Substitutions in an antibody Fv modelled against the resolvase RusA

The target was RusA from Brevibacterium, a prophage-encoded endonuclease of a family that resolves Holliday junctions. The site comprised a helical surface bearing both hydrophobic and basic side chains, together with neighbouring strands and loops. Nothing was measured at the bench: all structures and outcomes were computed predictions.

Target sequence: MTELIVDIHKDMWQTANDRTHWARKAKRTKAVRLLANMTARSQKLTVPTPCIAIAQIGYLAADKSRVDVDNAQPTLKAVIDGITDAGAWADDDSKSVGEISYRRGPRSPVKDHYRIHLKFIDQHVPF

Starting Fv: VH: EVQLQQSGAELVKPGASVKLSCTASGFDDTYSYLHWVKQRPEQGLEWIGRISLSNGNTRYDPKFQGKATITADTSSNSAYLQVSSLTSEDTAVYYCARSLPNSFMLDYWGQGTSVTVSS VL: DIQMTQTTSSLSASLGDRVTISCRASQDREVLQNWYQQKPDGTVKLLIYYGWFLQSGVPSRFSGSGSGTDYSLTISNLEQEDVATYFCQQSFTTPLTFGGGTKLEIK

Backbone model:
Amino acid sequence: MTELIVDIHKDMWQTANDRTHWARKAKRTKAVRLLANMTARSQKLTVPTPCIAIAQIGYLAADKSRVDVDNAQPTLKAVIDGITDAGAWADDDSKSVGEISYRRGPRSPVKDHYRIHLKFIDQHVPF
Amino acid sequence: EVQLQQSGAELVKPGASVKLSCTASGFDDTYSYLHWVKQRPEQGLEWIGRISLSNGNTRYDPKFQGKATITADTSSNSAYLQVSSLTSEDTAVYYCARSLPNSFMLDYWGQGTSVTVSS
Amino acid sequence: DIQMTQTTSSLSASLGDRVTISCRASQDREVLQNWYQQKPDGTVKLLIYYGWFLQSGVPSRFSGSGSGTDYSLTISNLEQEDVATYFCQQSFTTPLTFGGGTKLEIK
Repeated sequence: MTELIVDIHKDMWQTANDRTHWARKAKRTKAVRLLANMTARSQKLTVPTPCIAIAQIGYLAADKSRVDVDNAQPTLKAVIDGITDAGAWADDDSKSVGEISYRRGPRSPVKDHYRIHLKFIDQHVPF
Repeated sequence: EVQLQQSGAELVKPGASVKLSCTASGFDDTYSYLHWVKQRPEQGLEWIGRISLSNGNTRYDPKFQGKATITADTSSNSAYLQVSSLTSEDTAVYYCARSLPNSFMLDYWGQGTSVTVSS
Repeated sequence: DIQMTQTTSSLSASLGDRVTISCRASQDREVLQNWYQQKPDGTVKLLIYYGWFLQSGVPSRFSGSGSGTDYSLTISNLEQEDVATYFCQQSFTTPLTFGGGTKLEIK
């Protein structure tokens, strides 16, 4: 199973409901995108295409039974863009990024960091 | 609170080896990497390499391959730097510093260990 | 390897001044740069991470700016305790590389 873990400091985290000024949002987006790019390259990540992606989101505090995965979408988008920038997709097919299911993961083990743990499941199964 | 405690100053002869230690405390993060950074007198900072405290995997700057050896004792959250075949160019302060595995920032630094190579 | 260039090796300023230290990465692609402070006693700490973000416990008079290959550290309202050498560091790939440092003195 192909995996990527990106630990994102709370200062860089964005939610769908974030009403911060656009310039500050742009800095956060760029930082997360570059961090994901560097992380993917450092481990020489190669993601099978086509694939199913499962994003497990580790939050700072123990969450109740409800996880707001829609609020994580902007940050997850930046991570996916970073993977693309790194050239990590086995096939140069941008459609591979559109099939991501979001799940609440375990609480982040890193202080003051959210965790995006991506798991990629190969859907190109030779017979 | 994260703290990195390094071993004491060393005075060594050319041709010998030295082994420096760095012990991490104050956090429960099995993912941490410990890095070694060299600073010669009146010079900048040079990254030597790093080791994972979880699995012992290392990465080195090619300039230090064969000169430096980084090891770890994961049970004590400690890393070690051995520098071999010492010359005057190895006279430096050696820092350990911490990062997370998917991070390239060195967020906590040890106090540094002075190594003097003298004939 | 990515070379990090701090064109100013030494800087002298007065208390209360605003100073800016610049750093350029040798690669044409965008990199995140971190900033470290080394006090005269050898103590090193992280000030700014990933270009713009202030490390916990660092006074707000420190700030990072820039984009692409060009980043800067700004110190507003310079204080005596800011006497130190400042290093940038690229956070793009291994080997990790640092700028040559900028030594700040107060006259």

Residues were numbered sequentially along each chain, not by an antibody scheme. Binder residues carry the prefix VH or VL, and unprefixed residues belong to the target. In the starting model, VL lay against H9, D11, M12 and the helical stretch from K27 to R41, while VH CDR-H3 reached the strand around I5 as well as M38, T39, V110 and H113. Each mutant was built on, and compared with, the best design so far, termed the baseline.

(1) Binding to the target after substitution of L to S at VH position 100 was predicted to be much reduced. The CDR-H3 leucine had packed against V110 and H113, whereas the mutant could not be placed on the target with confidence. A small polar serine probably could not supply the same hydrophobic surface. The starting design remained the baseline.

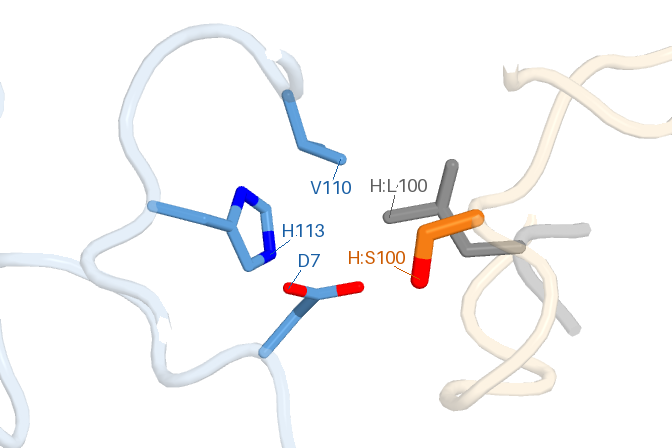
L to S at VH position 100 near D7, V110 and H113, with the old side chain in gray, the new one in orange and target residues in blue. Throughout, dashed lines are the polar contacts of just the one model drawn; some don't hold up in repeat predictions, and the text doesn't count them.

(2) As a result of changing L to Y at VL position 32, much of the predicted affinity was lost. This CDR-L1 leucine had rested on A31 and L34 of the helix, and no reliable pose was obtained with tyrosine. The larger, rigid ring may have fitted poorly against the helix. The leucine was retained.

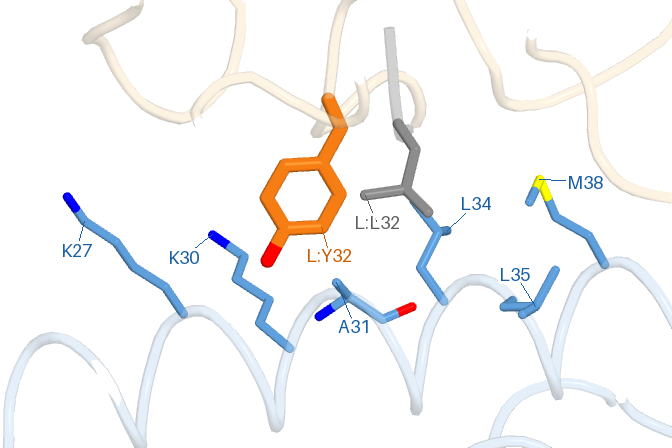
L to Y at VL position 32, with K27, K30, A31, L34, L35 and M38.

(3) Together, Y to F at VH position 31 and L to W at VL position 54 pushed modelled binding sharply downward. VH Y31 in CDR-H1 had only grazed R115, and VL L54 in CDR-L2 had only grazed D11. The mutant's placement was uncertain, and such marginal contacts did not explain the loss or show which substitution caused it. Neither was kept.

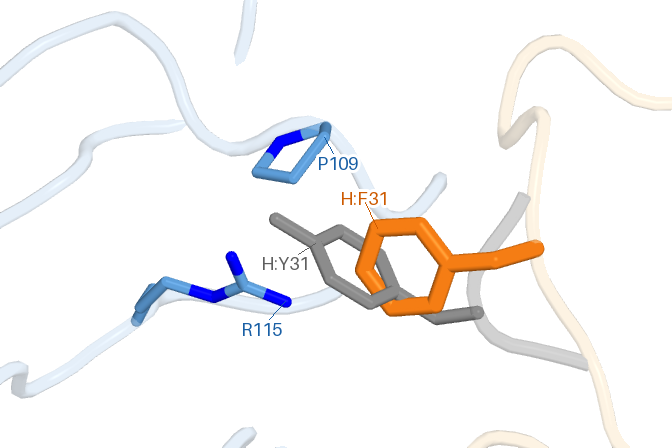
Y to F at VH position 31, with P109 and R115.

(4) The binder was modified by S to P at VL position 91, and its predicted affinity rose. Both residues made only light contact with M38 from CDR-L3. Elsewhere, VL Y49 gained packing on M12 and VL F53 on K27, while VH N102 lost its packing on D7. Because proline restricts the backbone, it may have steadied the loop and helped seat VL. This mutant became the baseline.

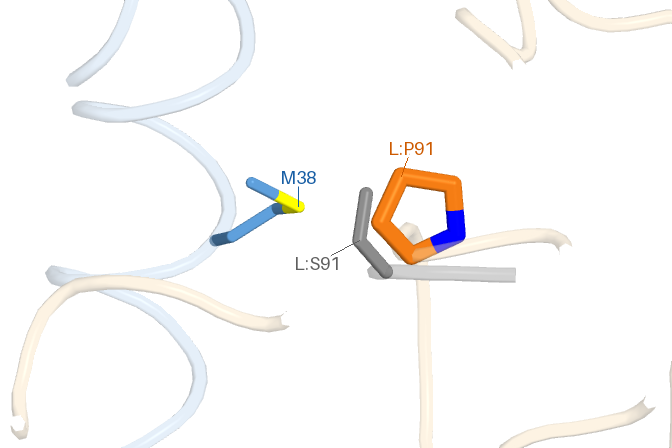
S to P at VL position 91, with M38.

(5) Binding after three VH substitutions, N to D at position 57, P to L at position 101 and N to G at position 102, was predicted to improve. VH position 57 in CDR-H2 made no stable contact in either form. In CDR-H3, VH L101 brushed T39, where proline had made no lasting contact. VH N102 had hydrogen-bonded to the I5 backbone and packed on T39, whereas glycine lightly touched L35, M38, T39 and S42. VH Y31 gained packing on I5 and VH F104 on S42, although VH R59 came near the like-charged K44. A more flexible loop may have settled better along the helix, but no single substitution could be credited. All three entered the baseline.

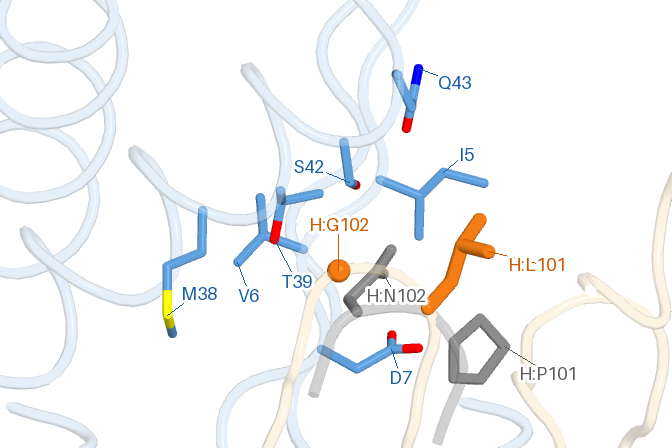
N to G at VH position 102 and P to L at VH position 101, with I5, V6, D7, M38, T39, S42 and Q43.

(6) As a result of L to P at VH position 101, G to N at VH position 102 and P to A at VL position 91, predicted affinity declined. The restored proline lost the light contact with T39, while the asparagine packed on T39 and hydrogen-bonded to S42. VL P91 had packed on M38 in the baseline, but alanine only skimmed L34 and M38. VH Y31 moved from I5 to P109, and VH F104 lost its packing on S42. The new hydrogen bond apparently did not offset the other changes, and the baseline stood.

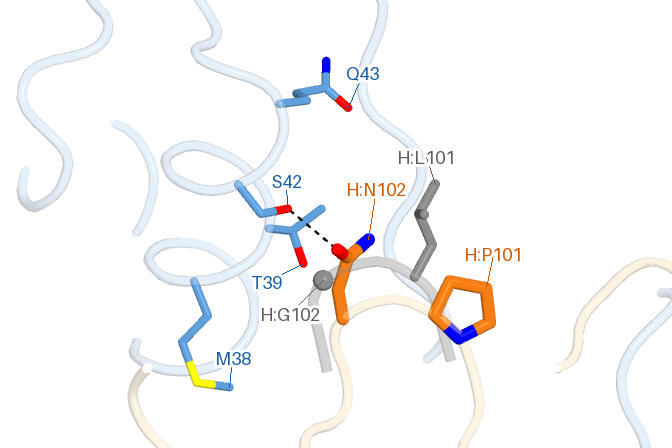
G to N at VH position 102 and L to P at VH position 101, with M38, T39, S42 and Q43.

(7) In combination, R to S at VH position 50, L to V at VL position 32 and P to L at VL position 91 drove computed binding steeply downward. The CDR-H2 serine lost the arginine's faint contact with S42. VL L32 had covered K30, A31 and L34, but the shorter valine reached only L34. VL L91 met M38 more loosely than proline had, and VL F92 lost its packing on L34. Thinner coverage of the helix was a plausible cause, although the individual effects were not separated. The mutant was discarded.

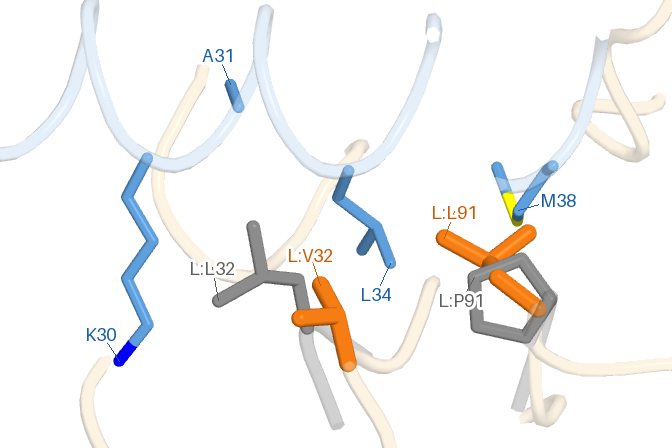
L to V at VL position 32 and P to L at VL position 91, with K30, A31, L34 and M38.

(8) With Y to F at VH position 31, L to H at VH position 101 and W to E at VL position 52, the binder's predicted affinity fell. VH F31 kept the tyrosine's packing on I5 but not on R115. VH H101 exchanged a slight contact with T39 for packing on I5 and a hydrogen bond to D7. In CDR-L2, VL W52 had lain across K27 and K30, whereas glutamate engaged only K27, with which it formed a salt bridge. VL F53 also lost K27. The new polar bonds may have been worth less than the lost aromatic packing. None of the substitutions was carried forward.

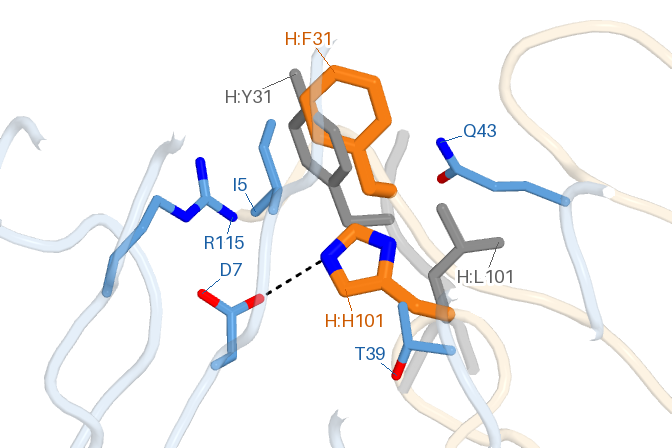
L to H at VH position 101 and Y to F at VH position 31, with I5, D7, T39, Q43 and R115.

(9) Binding after D to S at VH position 28, Y to L at VH position 33 and Y to S at VL position 49 was predicted to be far weaker. VH position 28 grazed P109 in both forms. VH Y33 in CDR-H1 had hydrogen-bonded to S42, which a leucine side chain cannot do. The framework residue VL Y49 had hydrogen-bonded to H9 and packed on M12, but serine retained only a trace of the M12 contact. Removing both tyrosines probably outweighed a new salt bridge between VH D29 and R115. The baseline was unchanged.

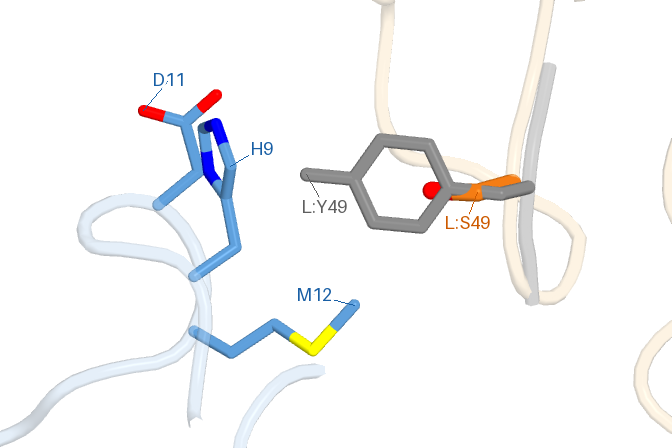
Y to S at VL position 49, with H9, D11 and M12.

(10) As a result of D to G at VH position 28, S to K at VH position 103 and W to R at VL position 52, a large loss of affinity was predicted. The pose shifted, and VH G28 lost the aspartate's marginal contact with P109. VH K103 hydrogen-bonded to H113, where serine had brushed L35. VL R52 left the tryptophan's place on K27 and K30 and lay loosely by D11 and M12, possibly repelled by the lysines. VH L100 lost V110 and H113, and the salt bridge from VL E30 to K30 broke. The mutant was not retained.

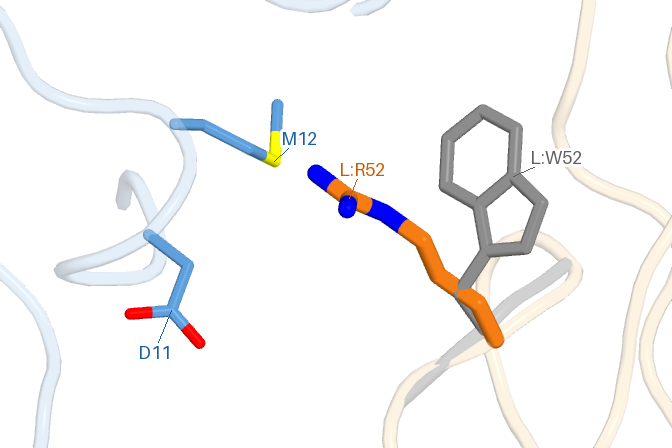
W to R at VL position 52, with D11 and M12, the old binder being superimposed on the new pose.

(11) Changing R to E at VH position 59 and L to R at VL position 32 pushed predicted binding far downward. The Fv adopted a different pose. VH E59 escaped the arginine's like-charge pairing with K44 but made no stable contact. VL R32 abandoned the leucine's patch of K30, A31 and L34, hydrogen-bonded to the R41 backbone and packed against K44, despite their shared charge. That patch seemed ill suited to a long cationic side chain, and any benefit of VH E59 could not be judged. Both substitutions were dropped.

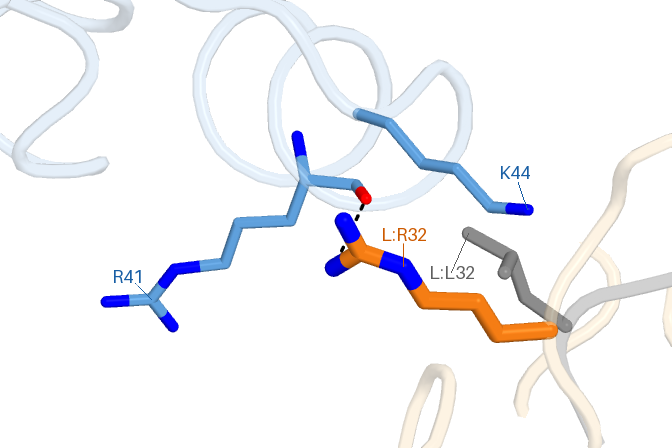
L to R at VL position 32, with R41 and K44, the old binder being superimposed on the new pose.

(12) The binder was modified by D to T at VH position 28 and S to G at VH position 32, and its predicted affinity held about steady. The aspartate's faint contact with P109 disappeared, and VH position 32 made no stable contact before or after. Packing of VH Y31 on I5 and VH F104 on S42 was also lost, suggesting that those contacts contributed little. The existing baseline was kept.

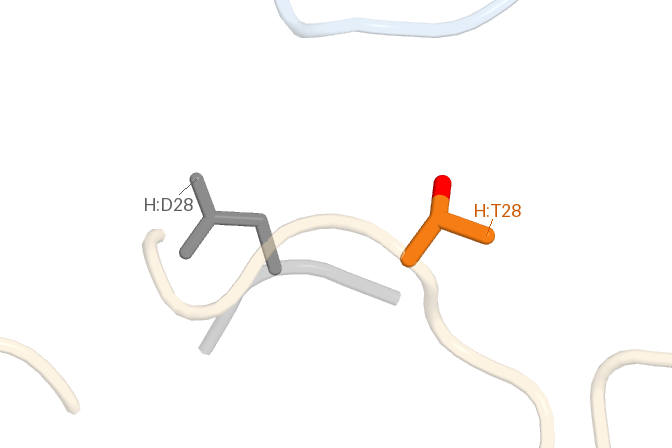
D to T at VH position 28, with the old binder superimposed on the new pose and no target residue near enough to be drawn.

(13) Binding after substitution of L to F at VL position 32 was predicted to be greatly reduced. Phenylalanine packed on K30, A31 and L34 just as leucine had, and the only loss was the packing of VL W52 on K30. The contacts did not account for so large an effect. Since tyrosine had also fared badly, the position appeared sensitive to size and shape as well as hydrophobicity. The leucine stayed.

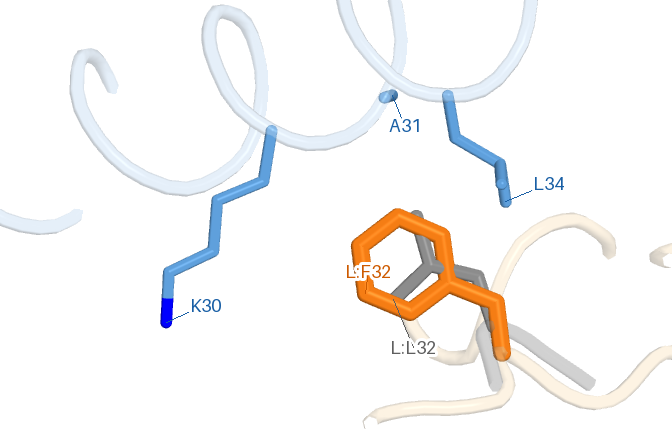
L to F at VL position 32, with K30, A31 and L34.

(14) As a result of F to N at VH position 104 and T to D at VL position 93, predicted affinity was gained. VH F104 had packed on M38 and S42, whereas asparagine only grazed M38. In CDR-L3, the threonine's slight contact with R41 became a salt bridge from aspartate. This charge pairing was a plausible source of the gain, but neither substitution was tested alone. Both entered the baseline.

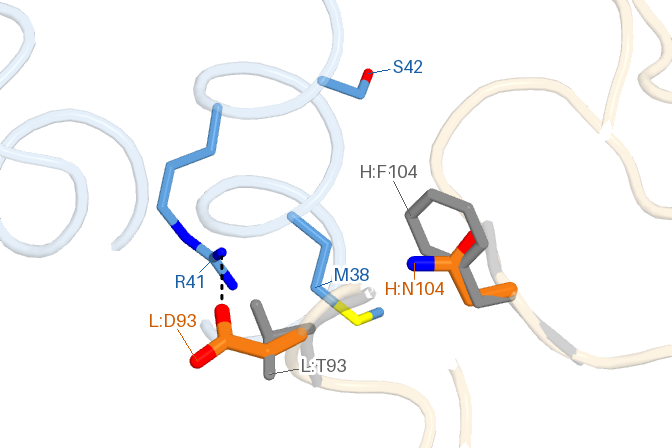
F to N at VH position 104 and T to D at VL position 93, with M38, R41 and S42.

Mutant 14 was the best design overall, with a confidently modelled interface and far better predicted binding than the start. It carried VH D57, L101, G102 and N104, and VL P91 and D93.

Final Fv: VH: EVQLQQSGAELVKPGASVKLSCTASGFDDTYSYLHWVKQRPEQGLEWIGRISLSNGDTRYDPKFQGKATITADTSSNSAYLQVSSLTSEDTAVYYCARSLLGSNMLDYWGQGTSVTVSS VL: DIQMTQTTSSLSASLGDRVTISCRASQDREVLQNWYQQKPDGTVKLLIYYGWFLQSGVPSRFSGSGSGTDYSLTISNLEQEDVATYFCQQPFDTPLTFGGGTKLEIK

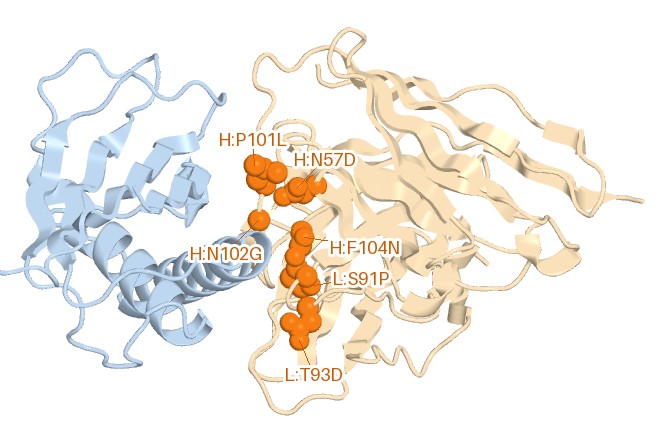
The final complex, with the target in pale blue, the binder in pale orange and side chains that differ from the start as orange spheres.

The predictions favored leucine at VL position 32, against K30, A31 and L34, and at VH position 100, against V110 and H113. Proline was favored at VL position 91, beside M38. Aromatic residues at VL positions 49, 50, 52, 53 and 92 covered M12 and the helix, and acidic residues met the basic ones: VL E30 with K30, VL D93 with R41 and VH D29 with R115. VH L101, G102 and N104 were supported only in combination with other substitutions. The clearest choices to avoid were an aromatic ring at VL position 32 and serine at VH position 100. Grouped substitutions also argued against valine or arginine at VL position 32, a charge at VL position 52, and removal of the tyrosines at VL position 49 and VH position 33. New polar bonds did not appear to repay the loss of packing around K27, K30, A31 and L34.